Mutating an antibody Fv against a clostridial cation transporter

The target is a cation transporter from Clostridia, possibly just one domain of it. Its site is mostly helical, mixing acidic and basic side chains with hydrophobic patches.

Target sequence: MLKKIVISKLMKIKVAHSIPGRIRFKVSSLKDIPEEYMIYEKYLHQALKKLNGIESIDVNRVTGSILITYDIKKVYEEKILNWIEVIKEIGLRNLDLIEKYGESNTEYVVDTIEQQLDEAIKKLA

Starting Fv: VH: EVQLVQSGAEVKKPGSSVKVSCKASGGSFSISIISWVRQAPGQGLEWMGGILVIIDTTNYAQKFQGRVTITADESTSTAYMELSSLRSEDTAVYYCARDRFFIRNVPPSWGQGTLVTVSS VL: NFMLTQPHSVSESPGKTVTISCTRSSGDIMDYNLYWYQQRPGSAPTTVIYRYNKRPSGVPDRFSGSIDSSSNSASLTISGLKTEDEADYYCQSNGVGPADKVFGGGTKLTVL

Predicted complex (target, then binder):
């Protein structure tokens, strides 16, 4: 579907810098997110934190950058990258839901996506 | 060691169904993309569909939509492809291929192939 | 909903270099992964290039992959050509989802 192609391209996530305990991502679309969707930033934190070992998440919309710090004793870089891609794919699968109810019934959208994330994180572990 | 092992060759009658298995070993099965690709005699590789195991999301080639079903069983690390309403032109070698979508340094691997012959 | 176009056949002499092209009909080829597979007669395909230009362990360094953005195409280059390189070669790329794949029509390489 053409809409999924465009959105998938905008959600491209590139590792800008990575050392043990610290990964910085470049997400160029971050600065283009409309203000009415800024409430979803806390749910992104919530989704990322489902992976045990994530310590902090810092989102910089001006630079299009996300910094994640993590406990190297609990989680490793590849698993974090895998989890981020799972979150992205769940978002893409639910684009119609987000378009239809994302403003009018935010709780319904969040609850639906959270259920899918909870099931997926069990399989990743 | 063997990474993908497929079920044995099958001879089927027109109008029946076939279900081919693909058992994966090594690595996490849940982060796999399992693709099914067939090759008729003397022809090229034809993608039929695939499954992203972790969220059970399937995509099918339009040509096979309605006739093909791809599933995965995480407890046995096995993917399946079922093709219904078989015709003689479905005679082919059926391959599975495993991509570990989220593991960037691992090349895709292929199963050994399963010959399915459809004849009366 | 896109196509990958390969030449039907190529041939070259042992010791020489051959290049096989793979052109994507729509969408920037750099926005999707690209793979090259070798298939000898009677055998399953094997991966010779993944993720544009990466070589699996055991694949000789005379195999290389490259991208030309201006023509929206990829190339498989085989230098120091050997008779055992005679095979069919397929490119493959992804569509929208990671499970959505398209194969090129294949190129028969003859080593004469």
């Amino acid at each position: 579907m053409l809409k999924k192609i465009v959105i998938s391209k905008l959600m491209k996530i590139k590792v800008a810098h990575s050392i043990p305990g610290r990964i910085r991502f470049k997400v160029s679309s971050l600065k283009d997110i409309p203000e009415e969707y800024m409430i979803y930033e806390k749910y992104l934190h919530q989704a990322l934190k489902k992976l045990n070992g994530i310590e902090s998440i810092d989102v910089n919309r001006v630079t299009g950058s996300i910094l994640i710090t993590y406990d190297i004793k609990k989680v490793y870089e590849e698993k974090i990258l895998n989890w981020i891609e799972v979150i992205k794919e769940i978002g893409l699968r639910n684009l119609d839901l987000i378009e239809k109810y994302g403003e009018s019934n935010t709780e319904y959208v969040v609850d639906t996506i959270e259920q899918q994330l909870d099931e997926a994180i069990k399989k990743l572990a | 060691e063997v990474q993908l092992v497929q079920s044995g060759a099958e001879v089927k009658k027109p109008g029946s169904s076939v279900k081919v298995s693909c058992k994966a070993s090594g690595g996490s099965f849940s982060i796999s993309i399992i693709s099914w690709v067939r090759q008729a005699p003397g022809q090229g590789l034809e993608w039929m569909g695939g499954i992203l195991v972790i969220i059970d999301t399937t995509n099918y080639a339009q040509k096979f939509q309605g006739r093909v079903t791809i599933t995965a069983d995480e407890s046995t690390s096995t993917a399946y492809m079922e093709l219904s309403s078989l015709r003689s032109e479905d005679t082919a070698v059926y391959y599975c291929a495993r991509d570990r979508f989220f593991i960037r340094n691992v090349p895709p691997s292929w199963g050994q192939g399963t010959l399915v012959t459809v004849s009366s | 909903n896109f196509m990958l176009t390969q030449p039907h056949s190529v041939s070259e002499s042992p010791g020489k270099t051959v290049t096989i092209s793979c052109t994507r009909s729509s969408g920037d080829i750099m926005d999707y992964n690209l793979y090259w597979y070798q298939q000898r007669p009677g055998s399953a395909p094997t991966t010779v290039i993944y993720r544009y230009n990466k070589r699996p362990s055991g694949v000789p360094d005379r195999f290389s992959g490259s991208i030309d953005s201006s023509s929206n195409s990829a190339s498989l280059t085989i230098s120091g050509l050997k008779t055992e390189d005679e095979a069919d070669y397929y490119c493959q790329s992804n569509g929208v989802g990671p499970a959505d794949k398209v194969f090129g029509g294949g190129t028969k390489l003859t080593v004469l």

Nothing here is measured: structures and outcomes alike come from a prediction model. Numbering runs sequentially along each chain, not by an antibody scheme.

At the start, heavy-chain CDR-H2 lies against target Val86, Glu89, Ile90 and Leu124, while CDR-H3 covers the stretch from target Glu78 to Val86. Heavy-chain Glu74, in the framework, forms a salt bridge with target Lys123. Each round mutates the current lead, initially this Fv, and is judged against it.

Does predicted binding get worse or better with heavy-chain Phe102→Trp? Worse, most likely. In CDR-H3, the phenylalanine rests against target Asn82, Glu85 and Val86. The tryptophan variant cannot be placed reliably, perhaps because its larger ring fits poorly against this helix. Phe102 stays.

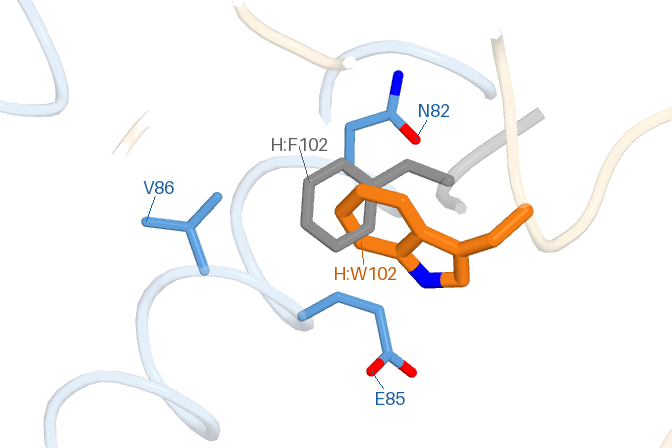
Heavy-chain Phe102→Trp, with the old side chain gray, the new one orange, and target Asn82, Glu85 and Val86 blue. Only one of the repeated predictions is pictured each time, with dashes for its possible hydrogen bonds; the text goes by what most predictions agree on, which may be fewer bonds.

How does heavy-chain Ser30→Trp look for binding? Poor; modelled binding deteriorates. This CDR-H1 serine touches target Lys123 and hydrogen-bonds to its backbone. Tryptophan replaces the small hydroxyl with a bulky ring that may not fit, and the model finds no dependable arrangement. The mutation is dropped.

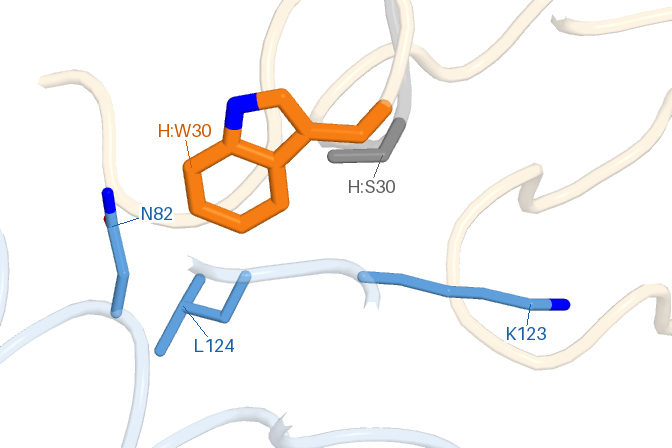
Heavy-chain Ser30→Trp, overlaid on the earlier pose, with target Asn82, Lys123 and Leu124.

Would heavy-chain Ile31→Tyr help or hurt the interaction? Hurt, the model predicts. The CDR-H1 isoleucine only grazes target Asn82 and Leu124, so there is little contact to lose. Crowding by tyrosine is possible, but the variant's placement is too uncertain to tell. Ile31 remains.

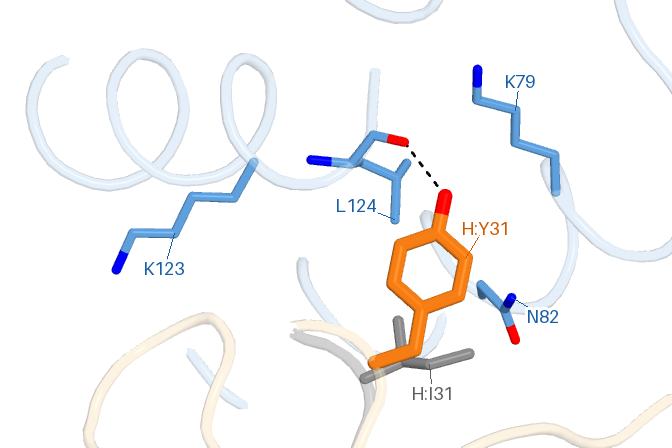
Heavy-chain Ile31→Tyr with target Lys79, Asn82, Lys123 and Leu124.

How does heavy-chain Val53→Gln change affinity? It probably lowers it, by the prediction. This CDR-H2 valine has no lasting contact with the target, and the variant has no trustworthy pose, so contacts do not explain the result. Valine may support the loop's shape, and it is kept.

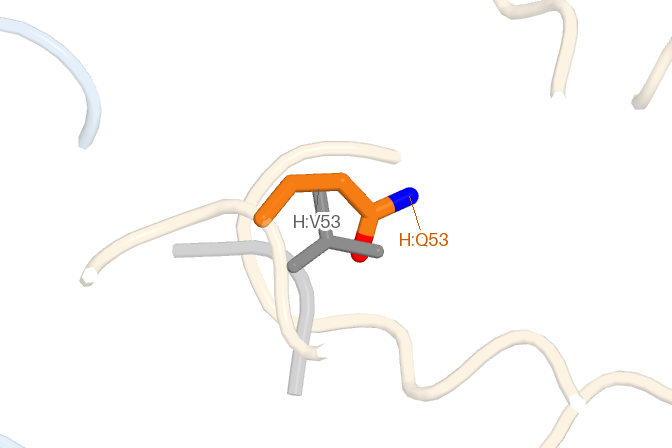
Heavy-chain Val53→Gln, with no target residue near enough to draw.

Does heavy-chain Ile103→Tyr reduce affinity? Yes, it is predicted to. The CDR-H3 isoleucine leans on target Glu78, whereas the tyrosine variant is not docked with confidence. A long aromatic side chain may need more room than this spot offers. The starting Fv remains the current lead.

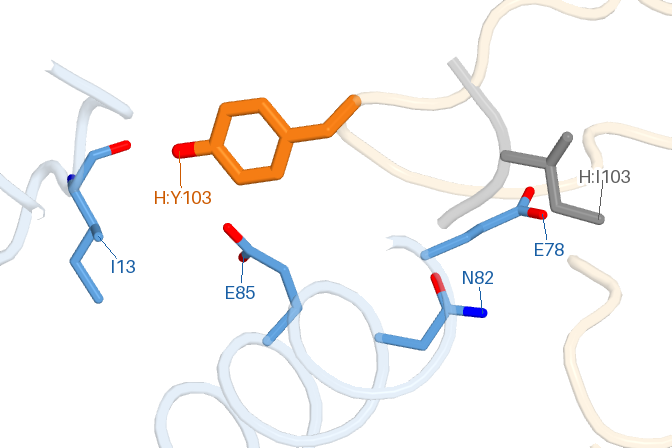
Heavy-chain Ile103→Tyr, overlaid on the earlier pose, with target Ile13, Glu78, Asn82 and Glu85.

Is binding expected to get worse or better with light-chain Gly97→Ser? Far better. The CDR-L3 glycine makes no consistent contact, but serine hydrogen-bonds to target Glu89, whose carboxylate suits a hydroxyl donor. Heavy-chain Phe101 now also meets that glutamate, and light-chain Val96 reaches target Leu92. Meanwhile, heavy-chain Phe102 and Ile103 lose their packing against target Glu85 and Glu78, respectively. The new bond, perhaps helped by a less flexible loop, seems to outweigh those losses. This variant becomes the current lead.

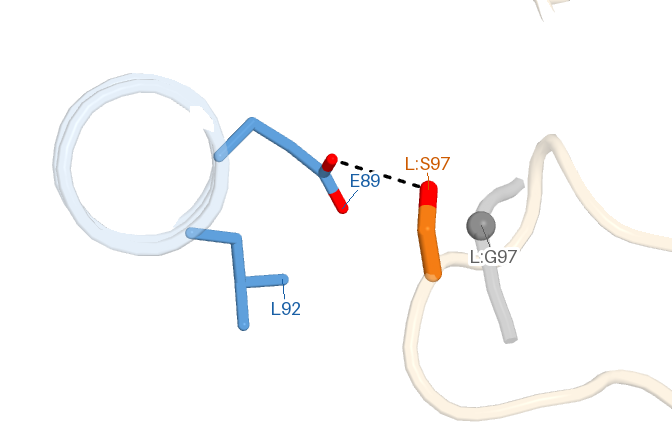
Light-chain Gly97→Ser with target Glu89 and Leu92.

What is the outlook for heavy-chain Ser30→Arg? Very poor; predicted binding deteriorates sharply. The serine that bonds to the backbone of target Lys123 is gone, and no reliable pose emerges. Arginine's charge could repel that lysine, but since neutral tryptophan also fares badly, bulk or the missing hydroxyl is the likelier cause. Ser30 stays.

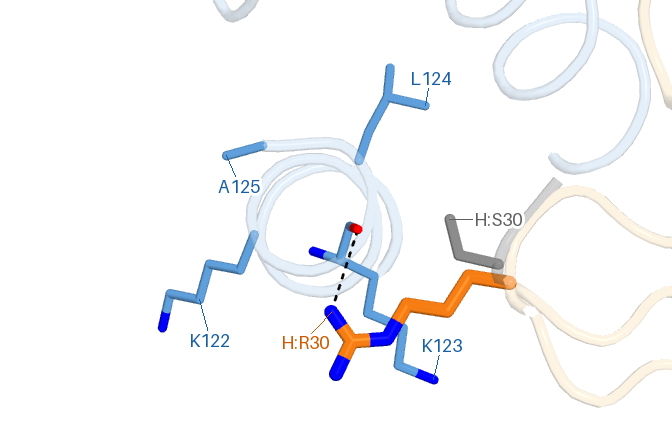
Heavy-chain Ser30→Arg with target Lys122, Lys123, Leu124 and Ala125.

Would heavy-chain Ile55→Ala/light-chain Pro98→Arg help or hurt? Hurt, and badly, in the prediction. The CDR-H2 isoleucine packs against target Glu89 and Ile90, with a backbone hydrogen bond to target Arg93, and the CDR-L3 proline also touches that glutamate. The model cannot settle on a position for the double mutant. Alanine removes hydrophobic surface and arginine may loosen the light-chain loop, but the blame cannot be divided. Neither is kept.

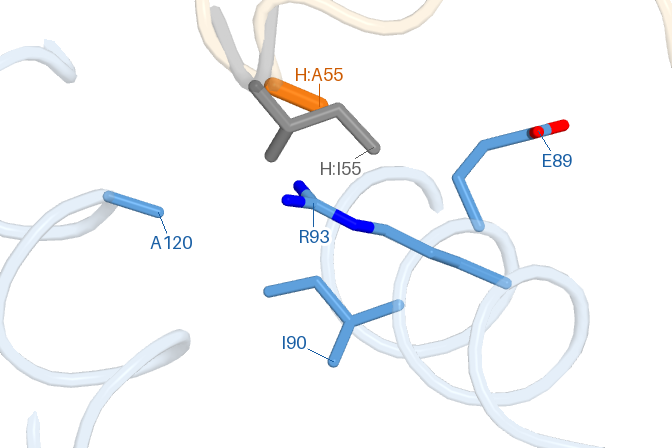
Heavy-chain Ile55→Ala, overlaid on the earlier pose, with target Glu89, Ile90, Arg93 and Ala120.

What does heavy-chain Phe101→Leu do to computed affinity? It raises it. The CDR-H3 phenylalanine contacts target Glu85, Val86 and Glu89; leucine keeps Glu85 and Val86 and lets go of Glu89. A smaller hydrophobic side chain may fit the helix more comfortably and leave that glutamate room to meet the light chain. Leu101 joins the current lead.

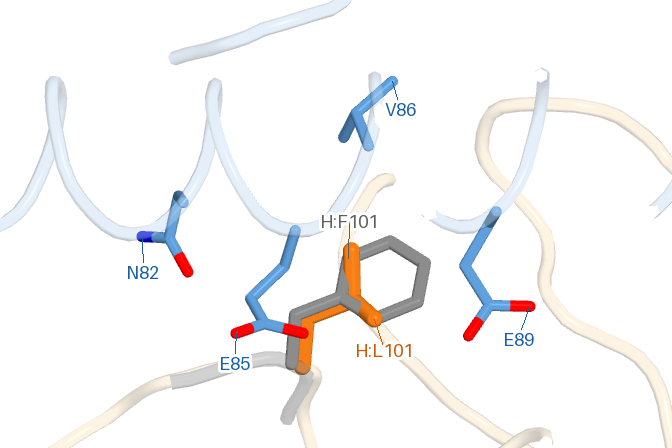
Heavy-chain Phe101→Leu with target Asn82, Glu85, Val86 and Glu89.

Does heavy-chain Ile103→Ser/light-chain Met30→Glu reduce affinity? No, predicted affinity rises. In the current lead the isoleucine again rests on target Glu78, and serine turns that contact into a hydrogen bond, a better match for a carboxylate. Light-chain position 30, in CDR-L1, has no stable target contact before or after. Serine offers the more visible explanation, but neither mutation is tested alone. Both are carried forward.

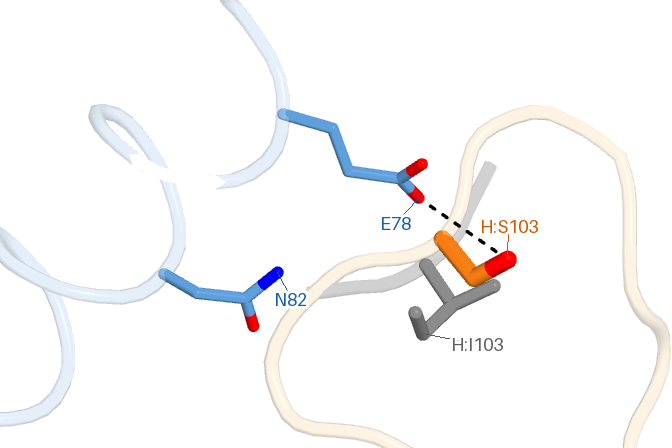
Heavy-chain Ile103→Ser with target Glu78 and Asn82.

Does modelled binding get worse or better with light-chain Asp28→Trp? Most likely neither. This CDR-L1 position holds no regular contact with either side chain. Elsewhere, heavy-chain Thr57 gains packing against target Arg93, while heavy-chain Ile31 loses the contact it now has with target Asn82. The current lead stands.

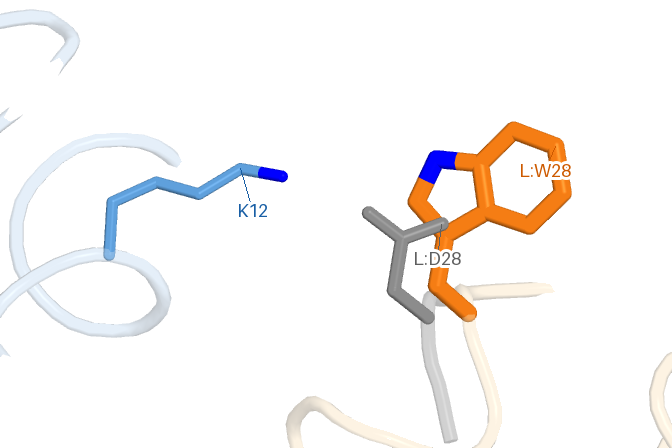
Light-chain Asp28→Trp with target Lys12.

How does light-chain Asp28→Tyr look? Unremarkable, with predicted binding about the same. Like aspartate, tyrosine does not steadily engage the target, and heavy-chain Ile31 again parts from target Asn82. Light-chain position 28 appears to matter little, and it keeps its aspartate.

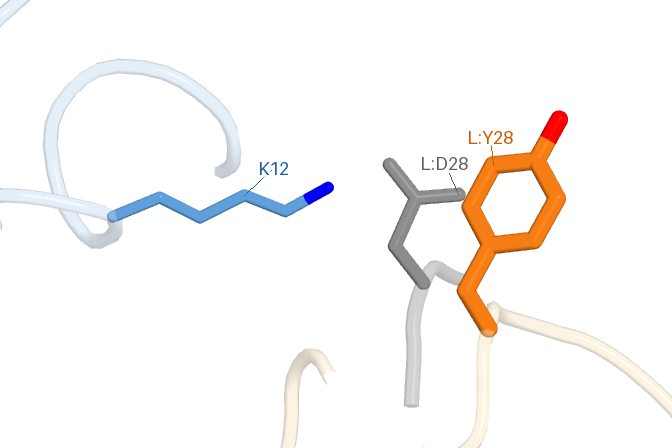
Light-chain Asp28→Tyr with target Lys12.

Would heavy-chain Phe102→Asn help or hurt the modelled interaction? Neither, really. By now the phenylalanine lies against target Glu78 and Leu81, with a backbone hydrogen bond to target Asn82. Asparagine instead touches target Leu81 and Glu85. Heavy-chain Ile31 loses target Asn82, and heavy-chain Ser103 loses its bond to target Glu78, suggesting that neither contact is essential. The ring also seems dispensable, although enlarging it hurt in the starting Fv. Phe102 is retained.

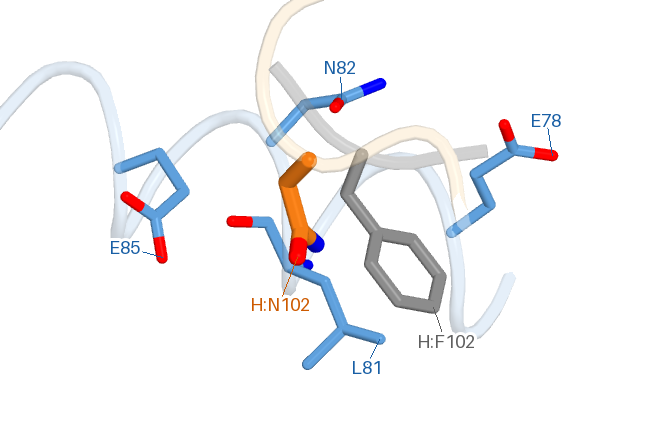
Heavy-chain Phe102→Asn with target Glu78, Leu81, Asn82 and Glu85.

How does light-chain Ser97→Lys change affinity? It is expected to lower it. Serine's hydrogen bond to target Glu89 disappears, and lysine forms no persistent contact despite its complementary charge. Reach and geometry seem to count for more than charge here. Ser97 stays.

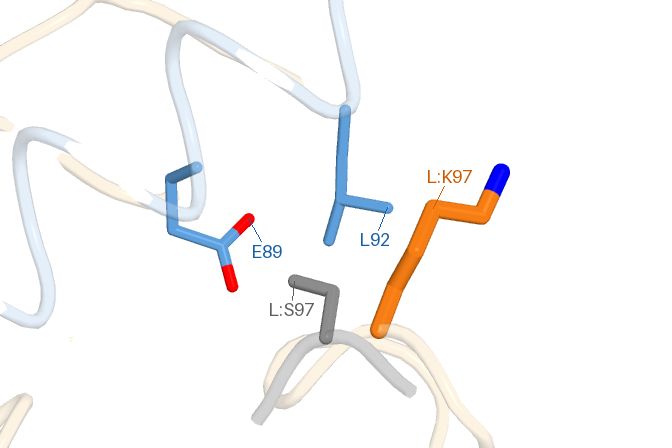
Light-chain Ser97→Lys with target Glu89 and Leu92.

Which design ranks best overall? The one combining heavy-chain Phe101→Leu/Ile103→Ser with light-chain Met30→Glu/Gly97→Ser. Its predicted binding is far better than the start's, and its interface is modelled with confidence.

Its sequence: VH: EVQLVQSGAEVKKPGSSVKVSCKASGGSFSISIISWVRQAPGQGLEWMGGILVIIDTTNYAQKFQGRVTITADESTSTAYMELSSLRSEDTAVYYCARDRLFSRNVPPSWGQGTLVTVSS VL: NFMLTQPHSVSESPGKTVTISCTRSSGDIEDYNLYWYQQRPGSAPTTVIYRYNKRPSGVPDRFSGSIDSSSNSASLTISGLKTEDEADYYCQSNGVSPADKVFGGGTKLTVL

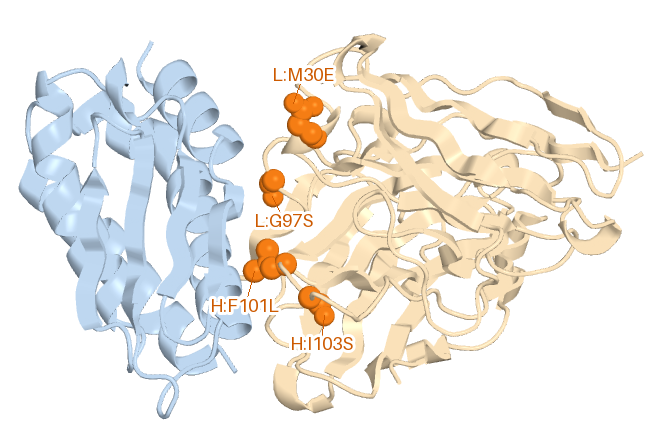
The whole final complex, with the target pale blue, the binder pale orange, and side chains that differ from the start as orange spheres.

What does this target want from a binder? The predictions favor short hydroxyl side chains facing its glutamates: light-chain Ser97 at target Glu89 and, less certainly, heavy-chain Ser103 at target Glu78. They favor aliphatic packing around target Val86, Glu89 and Ile90, supplied by heavy-chain Leu52, Ile54, Ile55 and Leu101, though only the last is tested alone. Heavy-chain Ser30 is best left small beside target Lys123. Modelled salt bridges, untested by mutation, join heavy-chain Glu74 and Arg104 to target Lys123 and Glu77, respectively, and light-chain Asp31 to target Lys12.

The predictions disfavor bulkier replacements at heavy-chain positions 30, 31, 102 and 103, glutamine at heavy-chain 53, lysine at light-chain 97, and heavy-chain Ala55 paired with light-chain Arg98. Aromatic rings at light-chain 28 bring no computed benefit.